Interviewer: What is the starting design, and how does it sit? We have a nanobody against a bacterial DUF1064 domain-containing protein.

Target: MRKRQKGTSKYGNKKTGGYDSRKEAKRAGELKMMMRAGLISNLREQVKYELIPAQYDMVGGKKKCIERSCSYIADFVYTDKYGNTIVEDTKGFRTEAYRIKKKLMLHIHGIKIREI

Starting nanobody: QGQLVESGGGLVQPGGSLRLSCADAGDPYALNNAAWYRQAPGKERELVARIDGARITNYADFVKGRFTISRDNAKSTLYLQMNSLKPEDTAMYYCARLVGVYDDTTVAYWGQGTRVTVSA

Modelled complex:
């Protein structure tokens, strides 16, 4: 039925990244349906994997952060029916930053991202 | 290449507790995606618990809240806290580095194991 503006204003909004947001929203719906059907479990969204911790040095006798941490944020993480942990990325456009983070995910965490 | 080394196994009475430890001196990332497995005599190795770099955990059904997997990044050590131990928990316990490739999670390599015996 027609939704009030609050839901529809987020949905289809020209706000930046609308294409990626739409694809992510569709996949979330699919995964939630699969979880209700018992095909997957333990669904989590926006899961943060640290790649490089924050880096500190002594400056003027005090510990100061000189580089913020670098992380990959996975769109979805879940357990499939075979017990495997699946890490999904649903971006329609993948940047060079993403490609570097993908390499680091495998190197640091032993995880090869499933690209949707 | 890394070498996983388990410790903390031993003989314990039913209802008792043990804390297993696992460290790797050769691979600083080995414990970022890791698991405990066990193997009773005559049986296949079976998953006990796993933890990844986001601290997402999974436990085998037989654990039923009795065991807790954790990782101390400062000490580069993986733990398995085992409480309310039963005779059927008697097994060799192995630390394993995991790799999740596409739809599969596999063991990249194993430790040598530590024995846990639960008996009167």
């Amino acid at each position: 039925m027609r939704k009030r503006q609050k839901g529809t204003s987020k949905y289809g909004n020209k706000k930046t990244g609308g294409y990626d947001s739409r694809k992510e929203a569709k996949r979330a719906g699919e995964l939630k349906m699969m979880m209700r059907a018992g095909l997957i479990s333990n669904l989590r969204e926006q899961v943060k994997y640290e790649l490089i911790p924050a880096q500190y040095d002594m400056v003027g006798g005090k510990k100061k952060c000189i580089e913020r941490s670098c992380s990959y944020i996975a769109d979805f993480v879940y357990t499939d029916k075979y017990g495997n942990t699946i890490v999904e990325d649903t971006k329609g456009f993948r940047t060079e930053a993403y490609r570097i983070k993908k390499k680091l995910m495998l190197h640091i965490h032993g995880i090869k991202i499933r690209e949707i | 290449q890394g070498q996983l080394v388990e410790s903390g196994g031993g003989l314990v009475q039913p209802g008792g507790s043990l804390r297993l430890s696992c460290a790797d001196a050769g691979d600083p990332y080995a414990l970022n995606n890791a698991a405990w497995y066990r193997q009773a005599p005559g049986k296949e190795r079976e998953l006990v618990a796993r933890i990844d770099g986001a601290r997402i955990t999974n436990y085998a059904d037989f654990v039923k809240g009795r065991f807790t997997i954790s990782r101390d990044n400062a000490k580069s050590t993986l733990y398995l806290q085992m409480n309310s131990l039963k005779p059927e928990d008697t097994a060799m316990y192995y630390c394993a580095r995991l790799v999740g490739v596409y739809d599969d999670t596999t063991v990249a390599y194993w430790g040598q194991g530590t024995r846990v015996t639960v008996s009167a």

Designer: All structures and outcomes here are computed, with no experimental check. Numbering is sequential along each chain, not an antibody scheme.

In the binder's CDR1, Tyr29, Asn32 and Asn33 meet the target's helical stretch from His107 to His109. In CDR2, Asp52 hydrogen-bonds to target Tyr49, and Arg50 to the backbone of target Gly83. In CDR3, Gly100 pairs backbone to backbone with target Gly110 and Lys112.

Interviewer: What does R97K/D103G do in CDR3?

Designer: Predicted affinity is higher, so this becomes the working design. Binder Arg97 grazes target His107 and Gly110, while lysine makes no lasting contact. Gly103 keeps the backbone hydrogen bond to target Asn84 but gives up the aspartate's salt bridge with target Arg114. These losses don't explain the gain, and neither mutation can be credited alone.

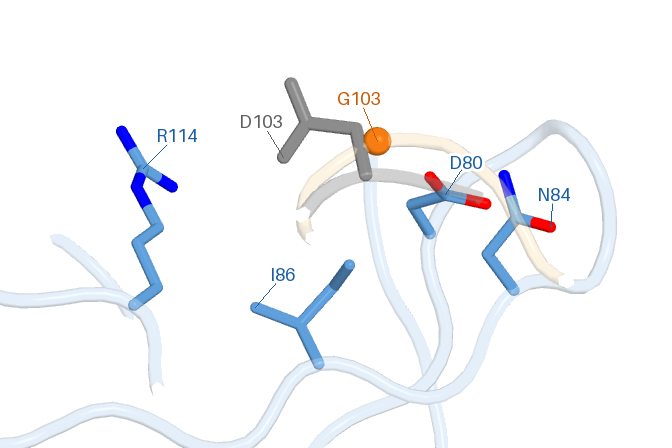
D103G beside target Asp80, Asn84, Ile86 and Arg114, with the old side chain gray, the new orange and the target's residues blue. These views use one predicted model apiece and draw its polar contacts as dashes; the text follows the consensus of the predictions, so the two can differ.

Interviewer: And T57A, in CDR2?

Designer: It is expected to be a weaker binder, so Thr57 stays. Only a glancing contact with target Asn42 disappears, which says little about the cause.

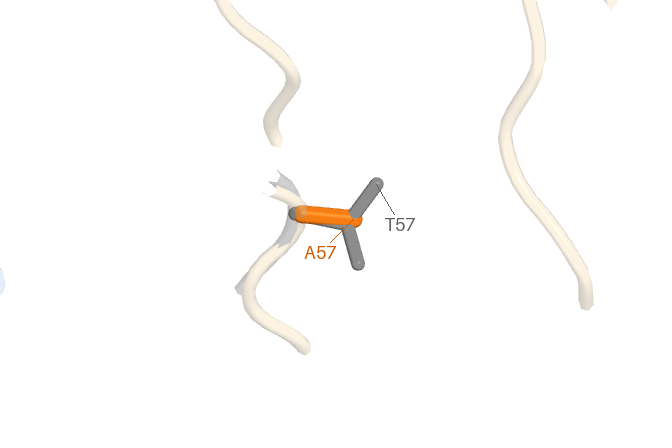
T57A, with no target residue near enough to draw.

Interviewer: What about Y102W, in CDR3?

Designer: Predicted affinity is about the same, and Tyr102 remains. In the working design the tyrosine rests against target Arg114, whereas tryptophan lies against target Lys112. One contact between a ring and a long basic side chain may simply replace another.

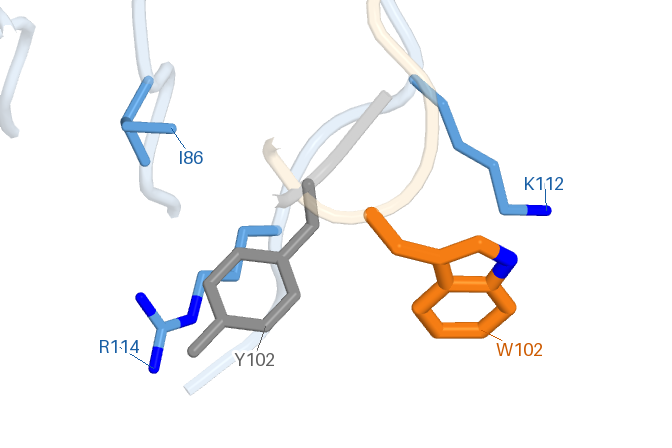
Y102W with target Ile86, Lys112 and Arg114.

Interviewer: How does R50K fare in CDR2?

Designer: This variant is expected to be a stronger binder, and Lys50 joins the working design. By this stage Arg50 only brushes target Thr85, while lysine hydrogen-bonds to the backbone of target Gly83. Both are positive, so the difference may lie in how the smaller amine fits by that carbonyl.

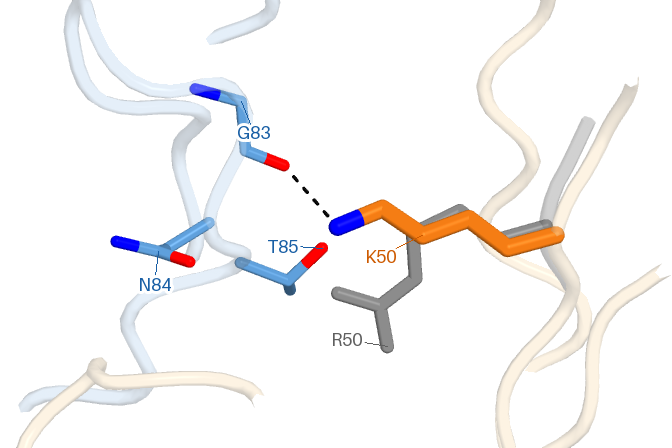
R50K near target Gly83, Asn84 and Thr85.

Interviewer: What happens with Y102L?

Designer: Predicted affinity is essentially unchanged, so tyrosine is kept. Leucine loses the contact with target Lys112, and binder Asn58 loses a hydrogen bond to target Thr85. Neither interaction appears to contribute much in this background.

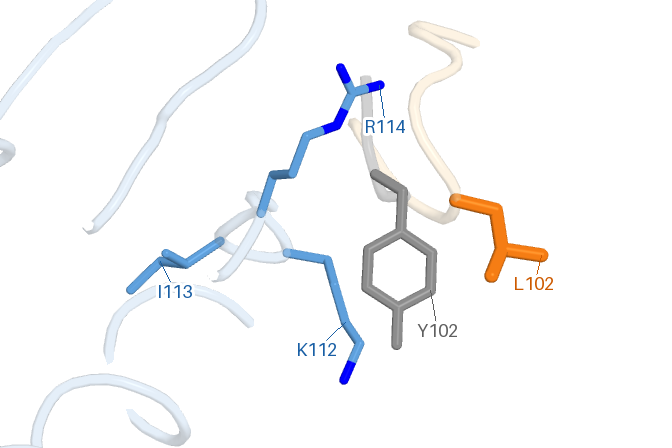
Y102L alongside target Lys112, Ile113 and Arg114.

Interviewer: And G53E, in CDR2?

Designer: Predicted affinity is far lower, and Gly53 stays. The glycine sits just within reach of target Tyr49 and His109. The variant has no reliable modelled placement, so I can only infer that a long, charged side chain is hard to accommodate there.

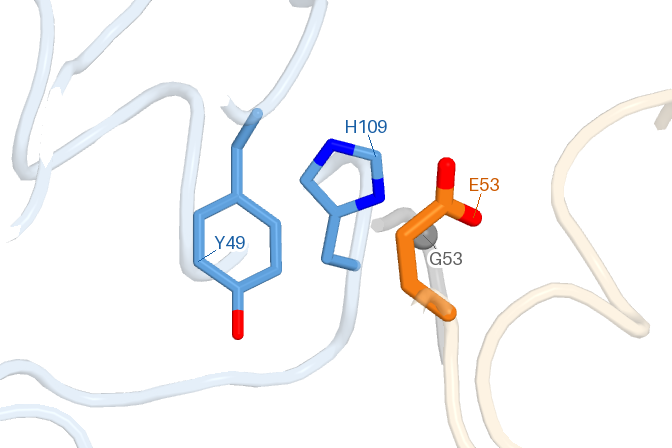
G53E with target Tyr49 and His109.

Interviewer: What does T57H give?

Designer: A lower predicted affinity, so it is set aside. Histidine skims target Asn42 just as threonine does, but the bond from binder Asn58 to target Thr85 goes. Since alanine also does worse, the branched threonine may help hold the local backbone in shape.

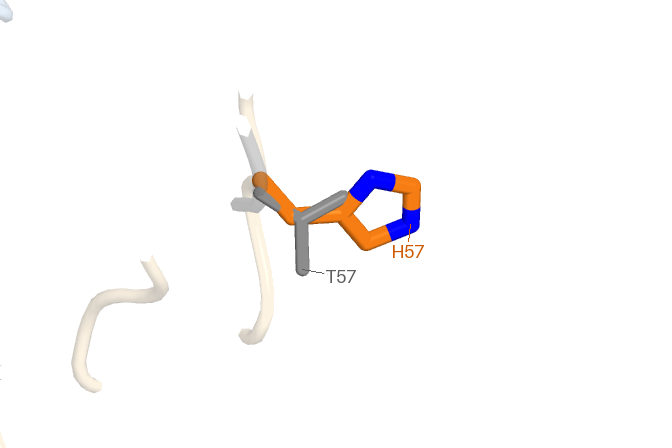
T57H, with no target residue close enough to show.

Interviewer: How about N33S/V101Y, spanning CDR1 and CDR3?

Designer: The pair is expected to make a weaker binder and is not kept. Ser33 preserves asparagine's hydrogen bond to the backbone of target His109. Tyr101 settles against target Leu106, whereas valine lightly met target Lys112. Binder Thr105 gains a bond to the backbone of target Thr85, while Asn58 loses its bond to that residue. The contacts single out neither mutation.

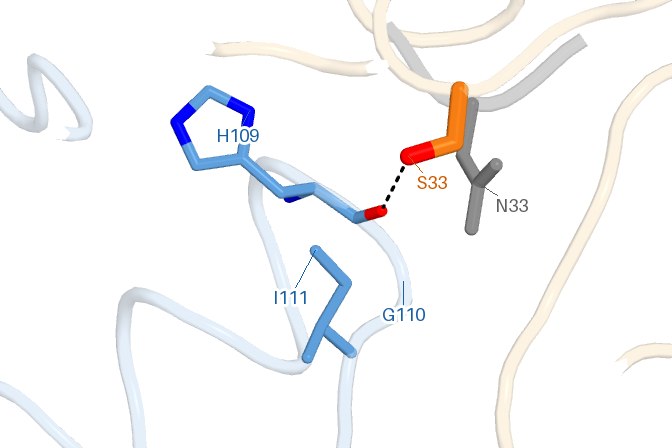
N33S beside target His109, Gly110 and Ile111.

Interviewer: And D52S, in CDR2?

Designer: Predicted affinity is much lower, so Asp52 remains. The aspartate both hydrogen-bonds to target Tyr49 and lies against it, and with serine the complex cannot be placed with confidence. A carboxylate is a good acceptor for a tyrosine hydroxyl, and the shorter, neutral serine probably cannot stand in for it.

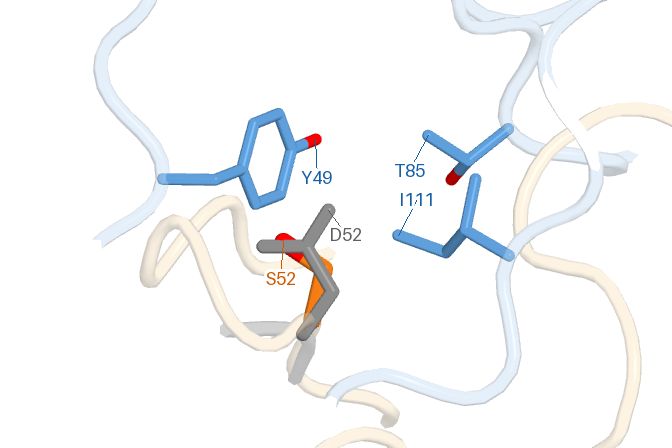
D52S laid onto the earlier design's pose, with target Tyr49, Thr85 and Ile111.

Interviewer: What does G100N do in CDR3?

Designer: It is expected to be a far stronger binder and becomes the working design. Asn100 keeps glycine's backbone pairing with target Gly110 and Lys112, adds a hydrogen bond to the backbone of target Thr85, and nestles against target Ile111. Binder Tyr102 gains backbone pairing with target Lys112 and contact with Ile113, while binder Gly103 and Thr105 release target Asn84. The amide seems to anchor the loop so that it runs along this stretch of the target.

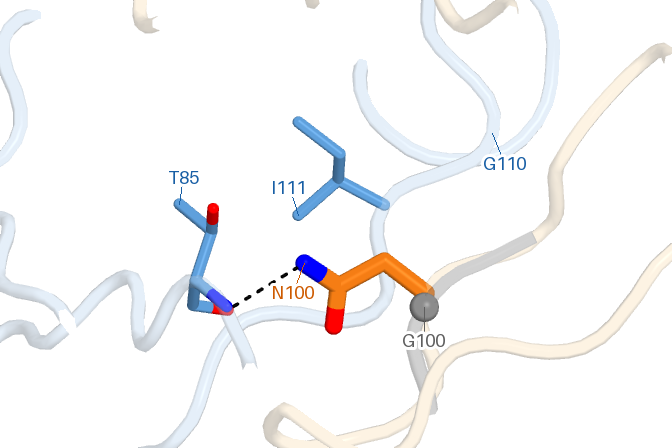
G100N among target Thr85, Gly110 and Ile111.

Interviewer: What about V99D/N100S?

Designer: Predicted affinity is far lower, and neither is adopted. Binder position 99 has only marginal contact with target Gly110 either way. Ser100 retains the backbone pairing and the contact with target Ile111, but loses the bond to target Thr85. Binder Tyr102 lets go of target Ile113 and Arg114, and the loop's bonds to target Asn84 return. Serine may be too short, though the new charge at 99 could also cost something.

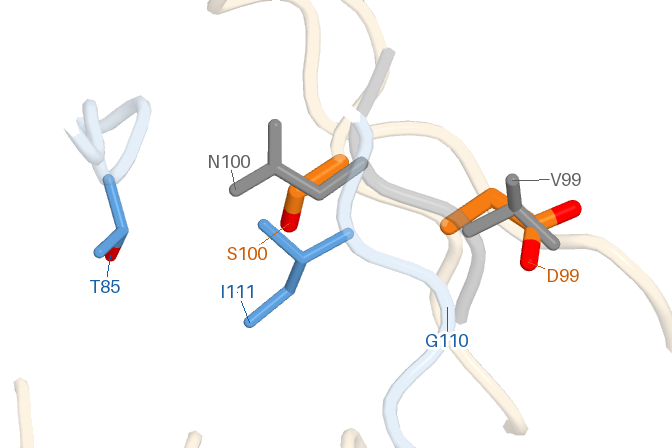
V99D/N100S near target Thr85, Gly110 and Ile111.

Interviewer: And K50R, restoring the arginine?

Designer: That is expected to be a weaker binder, so Lys50 stays. Arginine keeps the bond to target Gly83 and adds one to target Thr85. However, binder Tyr102 loses its backbone bonds to target Lys112 and Arg114 and its contact with Ile113, as CDR3 returns to target Asn84. The bulkier group may disturb the interface by more than an extra bond repays.

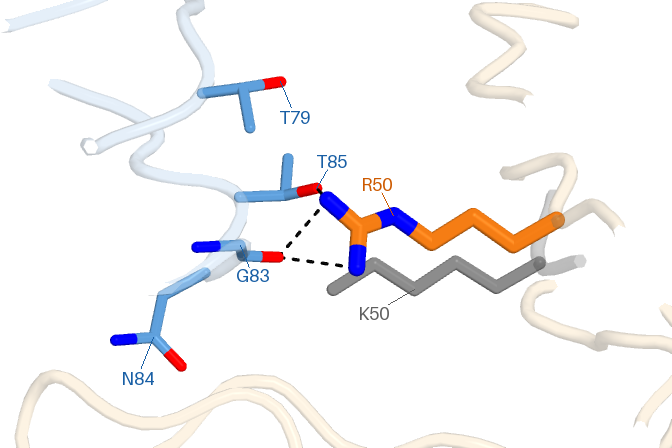
K50R with target Thr79, Gly83, Asn84 and Thr85.

Interviewer: How does N33S/V99N compare?

Designer: Its predicted affinity is lower, leaving the working design as it is. This time Ser33 loses the hydrogen bond to target His109, while Asn99, like valine, only grazes target Gly110. Binder Val101 and Tyr102 slip off target Lys112 and Ile113, respectively. Both variants carrying N33S do worse, but neither isolates it.

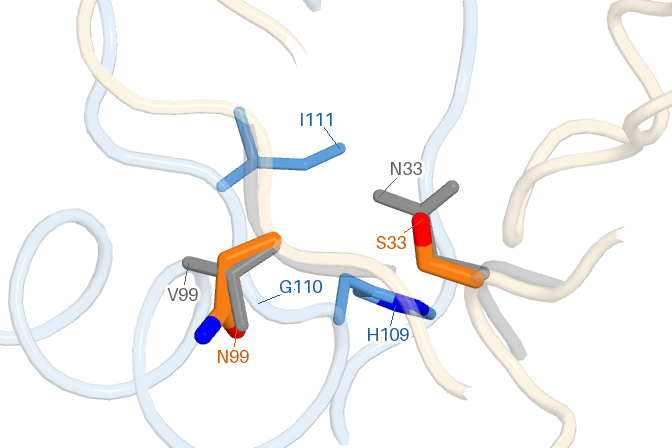
N33S/V99N by target His109, Gly110 and Ile111.

Interviewer: What comes of L98I/N100V?

Designer: A weaker binder is expected, so both are dropped. Either side chain at binder position 98 scarcely reaches target Gly110. Val100 keeps the backbone pairing, but has no polar side chain for target Thr85 and loses the contact with Ile111. Binder Tyr102 again loses its backbone bonds and its contact with target Ile113. That fits an anchoring role for Asn100, although L98I may contribute.

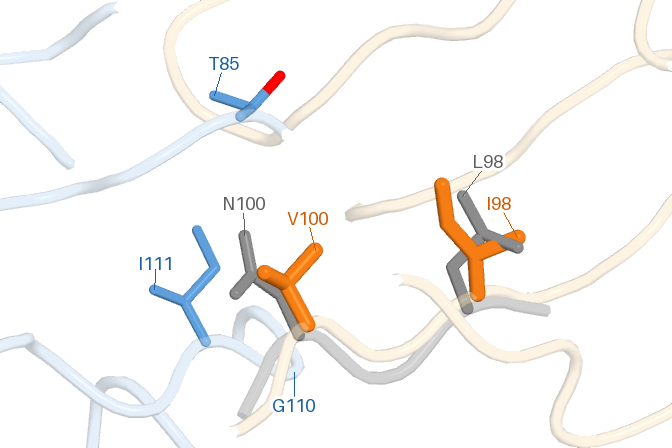
L98I/N100V beside target Thr85, Gly110 and Ile111.

Interviewer: And L31F/Y102G, in CDR1 and CDR3?

Designer: Predicted affinity is much lower, and the pair is not carried forward. Binder position 31 has no persistent target contact before or after. Gly102 loses all of tyrosine's contacts with target Lys112, Ile113 and Arg114. Tryptophan and leucine were tolerated before Asn100 arrived, so glycine's flexibility may be the trouble, or the position may matter more now. Phe31 could also act indirectly.

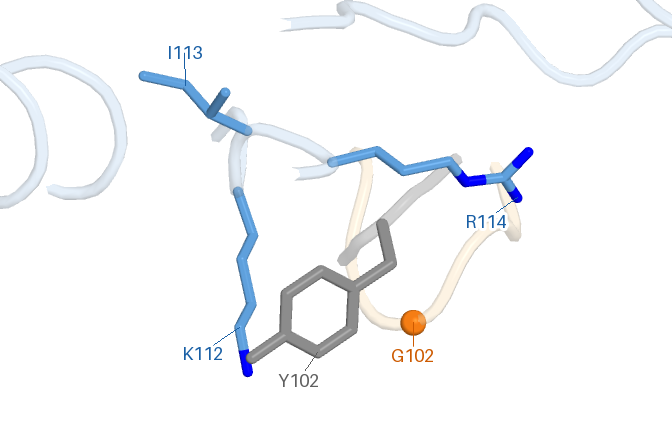
Y102G with target Lys112, Ile113 and Arg114.

Interviewer: What about K50T/V101W?

Designer: It is expected to be a far weaker binder, so the working design stands. Thr50 loses the bond to target Gly83, probably for lack of reach. Trp101 leans on target Lys112 as valine does. Binder Asn58 gains contact with target Thr79, while Tyr102 leaves target Ile113. Either mutation could account for the drop.

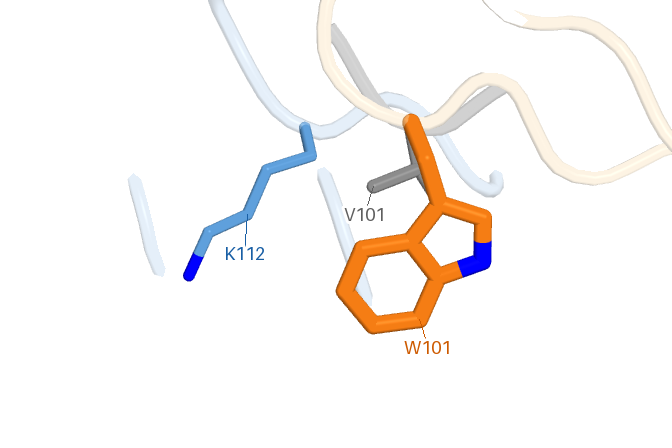
V101W next to target Lys112.

Interviewer: Which design comes out best overall?

Designer: The one carrying R50K/R97K/G100N/D103G. Its predicted affinity is far higher than the starting design's, and its interface is modelled with confidence.

Final nanobody: QGQLVESGGGLVQPGGSLRLSCADAGDPYALNNAAWYRQAPGKERELVAKIDGARITNYADFVKGRFTISRDNAKSTLYLQMNSLKPEDTAMYYCAKLVNVYGDTTVAYWGQGTRVTVSA

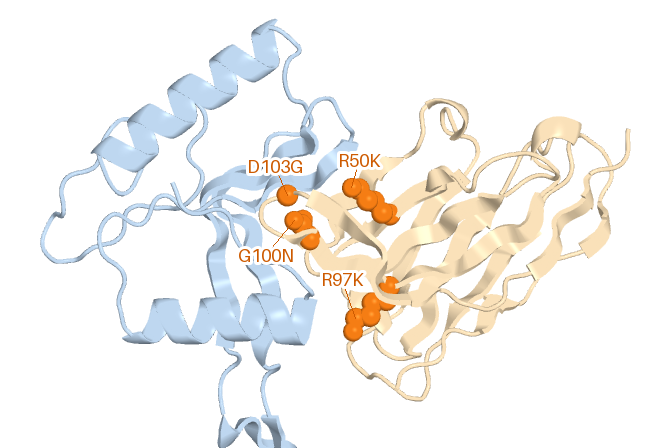
The whole final complex, with the target pale blue, the binder pale orange and side chains that differ from the start as orange spheres.

Interviewer: So what does this target want from a binder?

Designer: The predictions favor a CDR3 that pairs its backbone with target Gly110 and Lys112. Asparagine at binder position 100 adds a bond to the backbone of target Thr85, and Tyr102 lies along target Lys112 and Ile113. In CDR2, they favor lysine at 50 for the backbone of target Gly83, aspartate at 52 for target Tyr49, glycine at 53 and threonine at 57. In CDR1, Tyr29, Asn32 and Asn33 cover the target helix with an aromatic ring and amides, though none is varied alone.

They disfavor arginine at binder position 50, serine at 52, glutamate at 53, and alanine or histidine at 57. Paired mutations also caution, less directly, against serine at 33, threonine at 50, serine or valine at 100, and glycine at 102. Above all, the predictions favor polar side chains of the right length and shape to reach the target's backbone.